Q: What surface of the target does this binder cover?

A: The target is a HalX domain-containing protein from Halobacteria, and the binder, a nanobody, covers a mostly helical face of it. Leucine, valine, isoleucine and alanine form nonpolar patches there, among many glutamates.

Q: Here is the target sequence: MLFDEVTDLIDDHSRDELESQLTELRDEQEELAAGYDVESLDEFREQLAEENFSAAELRERRNVIATWEAINTELGLVKHALQLYDDVVELSSPRTDSHSTLA

And here is the starting nanobody: QVQLVESGGGLVQAGGTLKLSCAASGSNLHILYMAWYRQAPGKQRELVASIRLSGPTEYADSVKGRFTISKDNAENTLYLRMNSLKPEDTAVYYCKARPFYRSWIGDYWGQGTQVTVSS

Predicted complex (target, then binder):
């Protein structure tokens, strides 16, 4: 489960930093799709299976896939961190009254 | 840590040619974007040229047709070939990289390399 990664993001960053990161990740995801004239990573992978790429081009495209996968994963984490931000901060901060911890 | 080291600056006469290099160091880097910026004395730092992972490039209008940006993804090295240099190209040239490193997209800058074009 990715909850620990989400809470680490919230602990390490402000909401504004996470919102800026979300925009940057989304922009890069869109740039990759536009730059390769595809709609998604899945379509990019399909092009690899269908084309006669050189060995050098295949190596470069595998590097692009790894980068795109990392962006997609982080985009999901940052979205979850923003959705949960106030709840995690409230649970993590000093407080006078306890709220039941999630079971 | 991500470290950028520029080289190739120097003194050159107008009309001359220089080639700048920027080596990015760090293992398991995903470099999304690299660019050259420059800053002349008393001016704000300005974009000269950029290149994205997927290949698209941008150039400042003042350098189009004279400068060429390129990269070597295997060596994480960025280049700027500057032809037909003019005195107004005199500036400190900075390498910028936008890696995706350890779950974060950030901006990293090199120390700069001086380019001086004499008339």
């Amino acid at each position: 489960m990715l909850f620990d990664e989400v809470t680490d993001l919230i602990d390490d960053h402000s909401r504004d930093e996470l919102e800026s990161q979300l925009t940057e990740l989304r922009d890069e995801q869109e740039e990759l799709a536009a730059g390769y004239d595809v709609e998604s990573l899945d379509e990019f992978r399909e092009q690899l299976a269908e084309e006669n790429f050189s060995a050098a081009e295949l190596r470069e495209r595998r590097n692009v896939i790894a980068t795109w996968e990392a962006i997609n994963t982080e985009l999901g984490l940052v979205k979850h961190a923003l959705q949960l931000y106030d709840d995690v901060v409230e649970l993590s901060s000093p407080r006078t009254d306890s709220h039941s911890t999630l079971a | 840590q991500v470290q950028l080291v520029e080289s190739g600056g120097g003194l050159v006469q107008a009309g001359g040619t220089l080639k700048l290099s920027c080596a990015a160091s760090g293992s398991n880097l995903h470099i999304l974007y690299m660019a050259w910026y420059r800053q002349a004395p008393g001016k704000q730092r300005e974009l000269v040229a950029s290149i994205r992972l997927s290949g698209p490039t941008e150039y400042a209008d003042s350098v189009k047709g004279r400068f060429t940006i390129s990269k070597d993804n295997a060596e994480n090295t960025l280049y700027l070939r500057m032809n037909s240099l003019k005195p107004e190209d005199t500036a400190v040239y900075y390498c910028k990289a936008r890696p995706f490193y350890r779950s974060w997209i950030g901006d990293y800058w090199g120390q700069g390399t001086q380019v001086t074009v004499s008339s």

How should I read the comparisons?

A: The structures and the direction of every binding change are computed predictions, with no measurement to confirm them. Each variant is made from the baseline, the best design so far, and compared with it. Residues are numbered sequentially along each chain, not by an antibody scheme.

Q: Can the L53G variant, mutated in CDR2, out-bind the starting design?

A: No, it is predicted to fall far short. Binder L53 rests against target L32, V64 and T67, a largely nonpolar patch. With glycine, the nanobody cannot be placed reliably on the target, which suggests that the leucine side chain is an anchor. L53 stays.

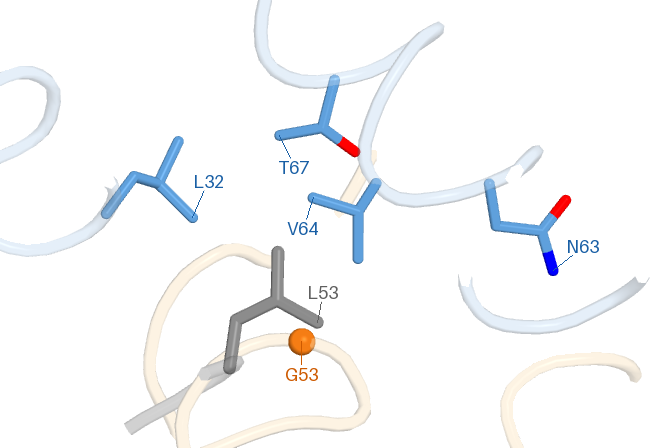
L53G is shown beside target L32, N63, V64 and T67, with the old side chain in gray, the new residue in orange and the target's residues in blue. Each close-up shows one of several predicted models, with close polar atoms joined by dashes; a bond that most other predictions lack is treated as absent in the text.

Q: If L32H in CDR1 and W104H in CDR3 go into the binder together, is the complex more or less stable?

A: Less stable, by prediction, so neither is kept. Binder L32 touches target E28 and I71, while W104 lies across target H13, E17, L18 and Q21. The variant has no dependable pose. Both histidines offer less nonpolar surface, but the pair does not reveal which mutation does the harm.

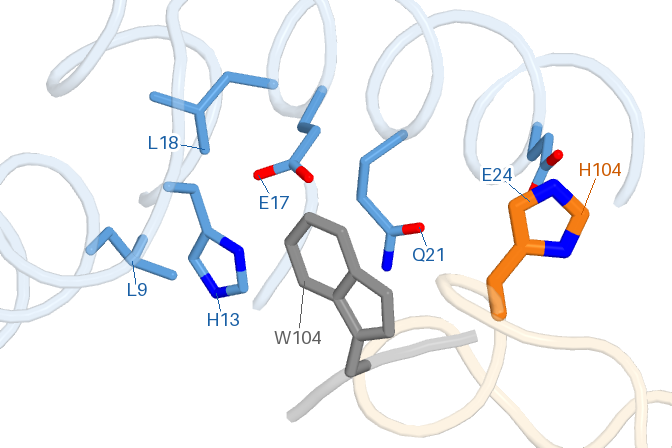
W104H, with the variant laid onto the earlier design's pose, appears near target H13, E17, L18 and Q21.

Q: Up, down or flat: binding after H30Y in CDR1?

A: Flat, as modelled. Binder H30 contacts target A66 and T67 and hydrogen-bonds to T67. Tyrosine gives up that bond but extends to target A70, so the loss and gain may cancel. The baseline keeps H30.

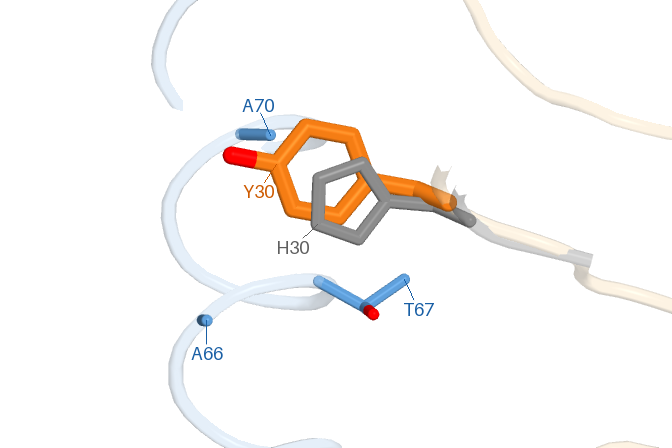
H30Y is shown with target A66, T67 and A70.

Q: Can S103G, in CDR3, out-bind the baseline?

A: Yes, it is predicted to, and it becomes the new baseline. The serine hydrogen-bonds to target E74, whereas glycine bonds through its backbone to target Q21. Glycine allows backbone angles that other residues resist, which may let the loop settle better against the helix.

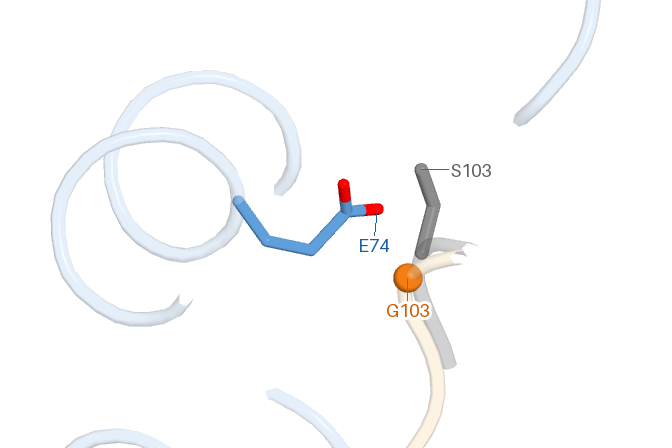
S103G is shown with target E74.

Q: With R98K in CDR3, is the complex more or less stable?

A: About equally stable in the prediction. Arginine and lysine each form a salt bridge with target E24, so either positive side chain seems to serve. The mutation is not taken up.

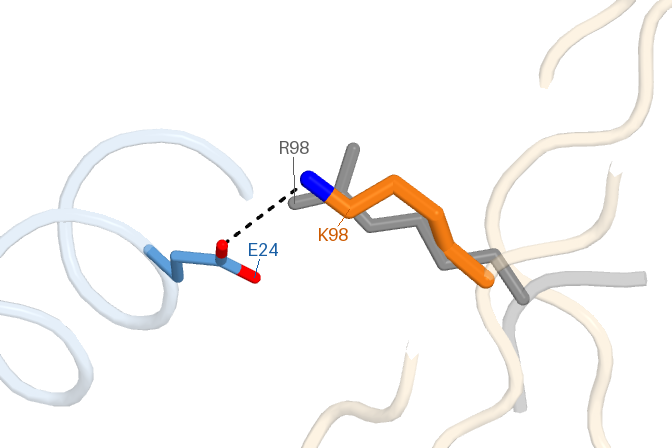
R98K is shown with target E24.

Q: Does binding go up, go down or stay flat after G103T?

A: Predicted binding goes down. Threonine trades the backbone bond to target Q21 for one to H13, and touches target L9. Meanwhile binder W104 loses contact with target Q21, and binder I105 with target E24. A branched side chain here probably pulls the loop into a poorer arrangement, so G103 stays.

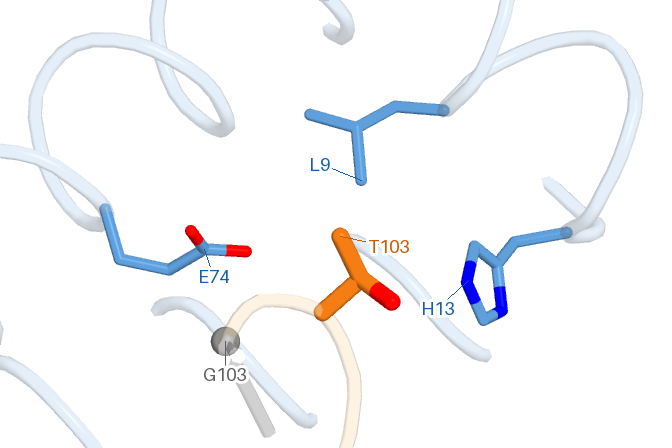
G103T is shown with target L9, H13 and E74.

Q: Can a variant with S54K in CDR2 and F100N in CDR3 out-bind the baseline?

A: No, its computed binding falls far short, and both mutations are dropped. Binder S54 sits against target G35 and Y36, and F100 covers target L25, A70, I71 and E74. No trustworthy pose emerges for the variant. Lysine may crowd a tight spot and asparagine may leave a nonpolar patch bare, but their effects cannot be separated.

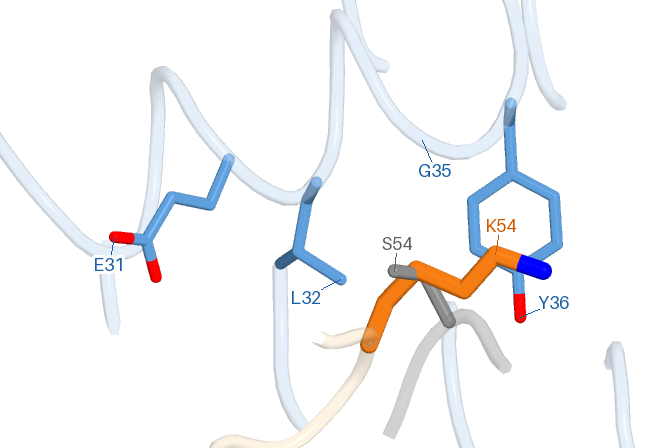
S54K is shown with target E31, L32, G35 and Y36.

Q: If L32D goes into the binder, is the complex more or less stable?

A: Far less stable, by prediction. In the baseline, this leucine lies against target E28. With aspartate the binding geometry is uncertain, but a likely cause is a negative charge placed next to that glutamate, together with the loss of nonpolar surface. The baseline is unchanged.

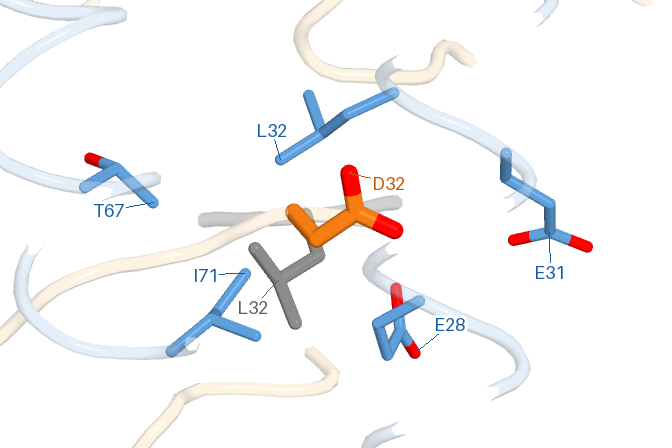
Binder L32D is shown with target E28, E31, L32, T67 and I71.

Q: Up, down or flat: binding after R98K and I105F together in CDR3?

A: Up, as modelled, and both are carried forward. K98 forms salt bridges with target E24 and E28, where arginine reaches only E24. F105 keeps the isoleucine's contacts with target E24 and L25 and adds Q21 and E28. Binder L53 also gains a backbone hydrogen bond to target Y36. Since R98K alone ties with the same baseline, the broader aromatic side chain probably drives the gain, perhaps in cooperation with the lysine.

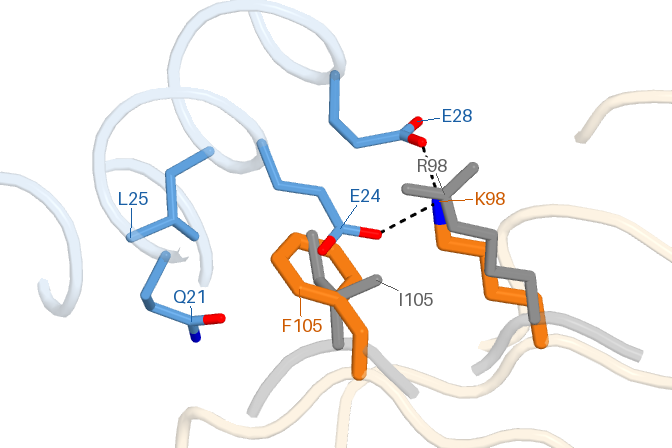
I105F and R98K are shown with target Q21, E24, L25 and E28.

Q: Can the F100L variant out-bind this new baseline?

A: No, it is expected to fall short. Leucine still meets target A70, I71 and E74 but no longer reaches L25. New contacts elsewhere, from binder H30 to target A70, binder L32 to target T67 and binder W104 to target E17, do not compensate. The ring seems to matter for spanning the patch, and F100 stays.

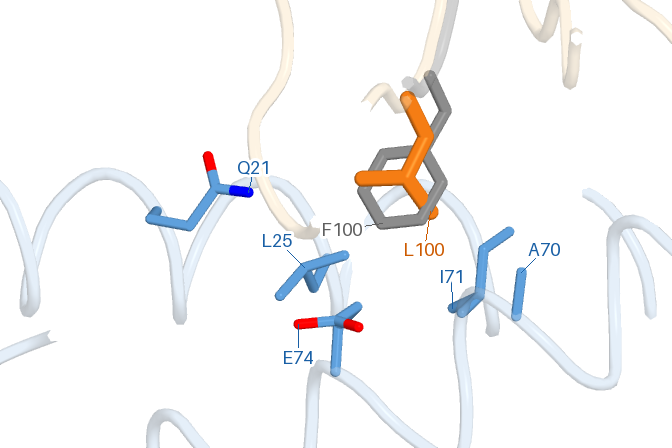
F100L is shown with target Q21, L25, A70, I71 and E74.

Q: Does K98N make the complex more or less stable?

A: Less stable in the prediction. The salt bridges to target E24 and E28 vanish, and the shorter, neutral asparagine makes no lasting contact. Binder H30, L32 and W104 gain the same contacts as with F100L, again without rescuing the variant. This acidic spot apparently favors a long, positive side chain, so K98 remains.

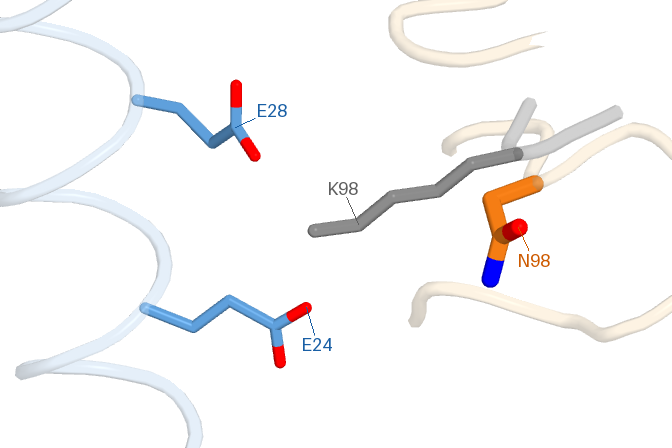
K98N is shown with target E24 and E28.

Q: Up, down or flat: binding after G103T on the present baseline?

A: Down, by prediction. Here threonine touches target Q21 and hydrogen-bonds to target E74, but the backbone bond to Q21 is lost. Serine also bonds to E74 and also trails glycine, suggesting that backbone fit matters more than that bond. Glycine is retained.

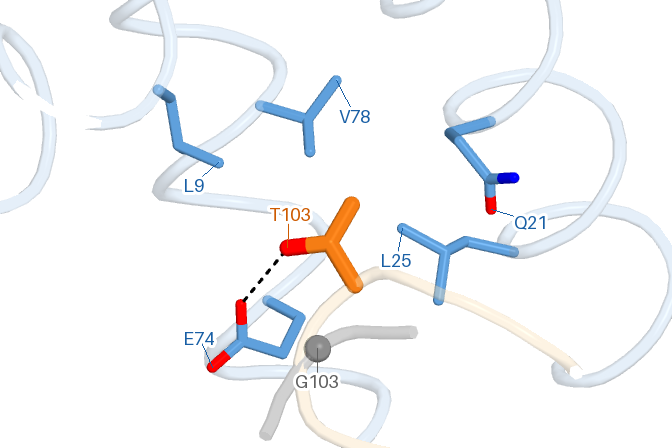
G103T is shown with target L9, Q21, L25, E74 and V78.

Q: Can L53A combined with W104H out-bind the baseline?

A: No, the pair is predicted to fall short, and neither is kept. The nanobody shifts on the target. A53 loses the leucine's hold on target L32, V64 and Y36 and only grazes E28 and T67, while H104 leaves target H13 and just brushes E74. Binder H30 slips from target A66 and T67 to A70, and binder R52 and S54 gain contacts with target E28. Smaller side chains may fail to hold the original pose, though neither mutation can be blamed alone.

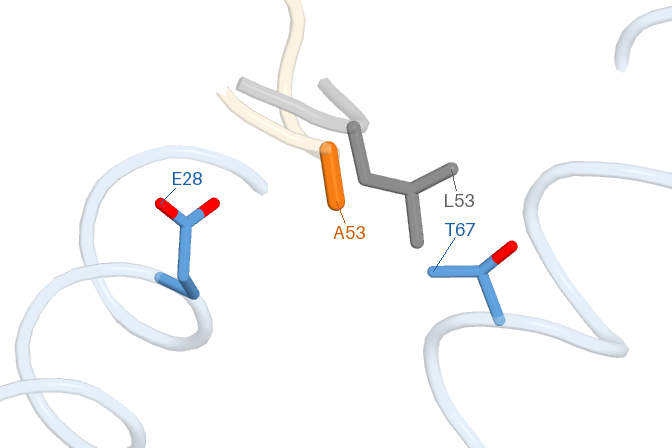
L53A, with the old binder laid onto the new pose, appears near target E28 and T67.

Q: If L32V goes into the binder, is the complex more or less stable?

A: More stable, as computed, and valine joins the baseline. It keeps the contact with target E28 but loses I71, and binder F105 loses target Q21, so the contacts do not explain the gain. A compact nonpolar residue may simply fit more comfortably.

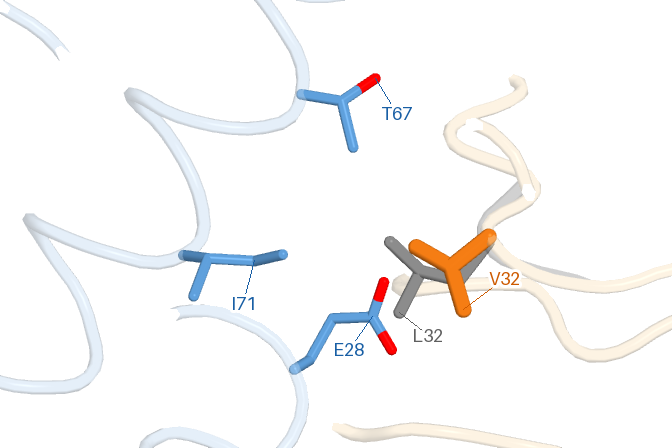
Binder L32V is shown with target E28, T67 and I71.

Q: Up, down or flat: binding after P99I in CDR3?

A: Predicted binding goes up, and I99 is carried forward. Neither residue touches the target consistently, although binder H30 gains a contact with target A70. The effect is presumably indirect: replacing proline relaxes a backbone constraint between K98 and F100, which may help them settle.

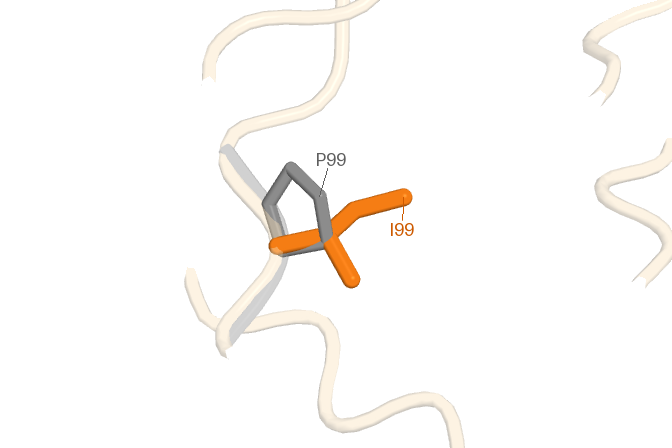
P99I is shown, with no target residue close enough to be drawn.

Q: Can Y33K, in CDR1, out-bind the baseline?

A: No, it ties in the prediction. Neither tyrosine nor lysine makes a persistent contact, so an added positive charge seems to bring little without a partner, even on an acidic target. Y33 stays.

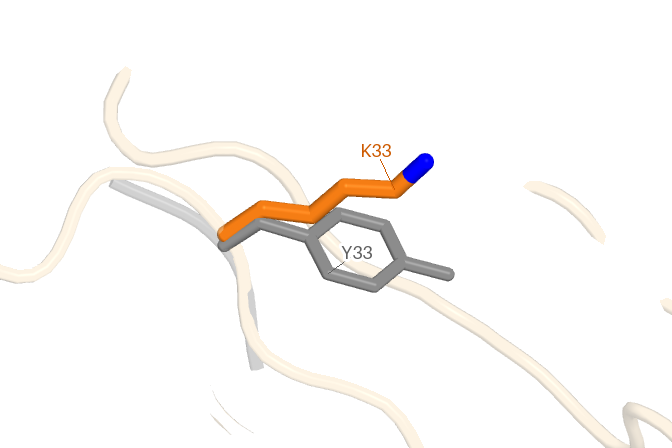
Y33K is shown, with no target residue near enough to appear.

Q: Which design comes out best overall?

A: The one carrying L32V, R98K, P99I, S103G and I105F. It is predicted to bind far better than the starting nanobody, and its interface is modelled with confidence.

Its sequence is: QVQLVESGGGLVQAGGTLKLSCAASGSNLHIVYMAWYRQAPGKQRELVASIRLSGPTEYADSVKGRFTISKDNAENTLYLRMNSLKPEDTAVYYCKAKIFYRGWFGDYWGQGTQVTVSS

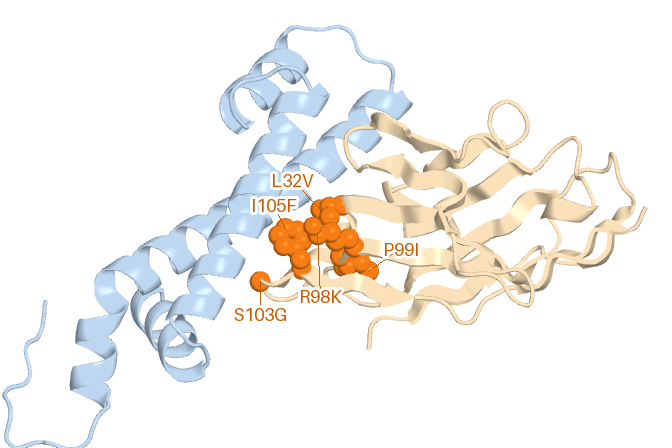
The whole final complex is shown with the target in pale blue, the binder in pale orange and the side chains that differ from the start as orange spheres.

Q: So what does this target want from a binder?

A: The predictions favor substantial nonpolar side chains on its helices: binder L53 on target L32, V64 and T67, binder F100 spanning target L25, A70 and I71, and binder F105 over target E24, L25, E28 and I71. They also favor a positive residue at binder position 98 facing target E24 and E28, a compact valine at 32, glycine at 103 with its backbone bonded to target Q21, and isoleucine over proline at 99.

Binder S54 and W104 contact the target too, but are mutated only in pairs, so their own worth is uncertain. The framework contacts from binder residues 71 to 74 to target R59 and E60 are untested, while position 30 tolerates tyrosine and 33 tolerates lysine.

The predictions argue against stripping the side chain from 53, shrinking the ring at 100 to leucine, neutralizing 98, putting threonine at 103, or placing an acid at 32 beside target E28.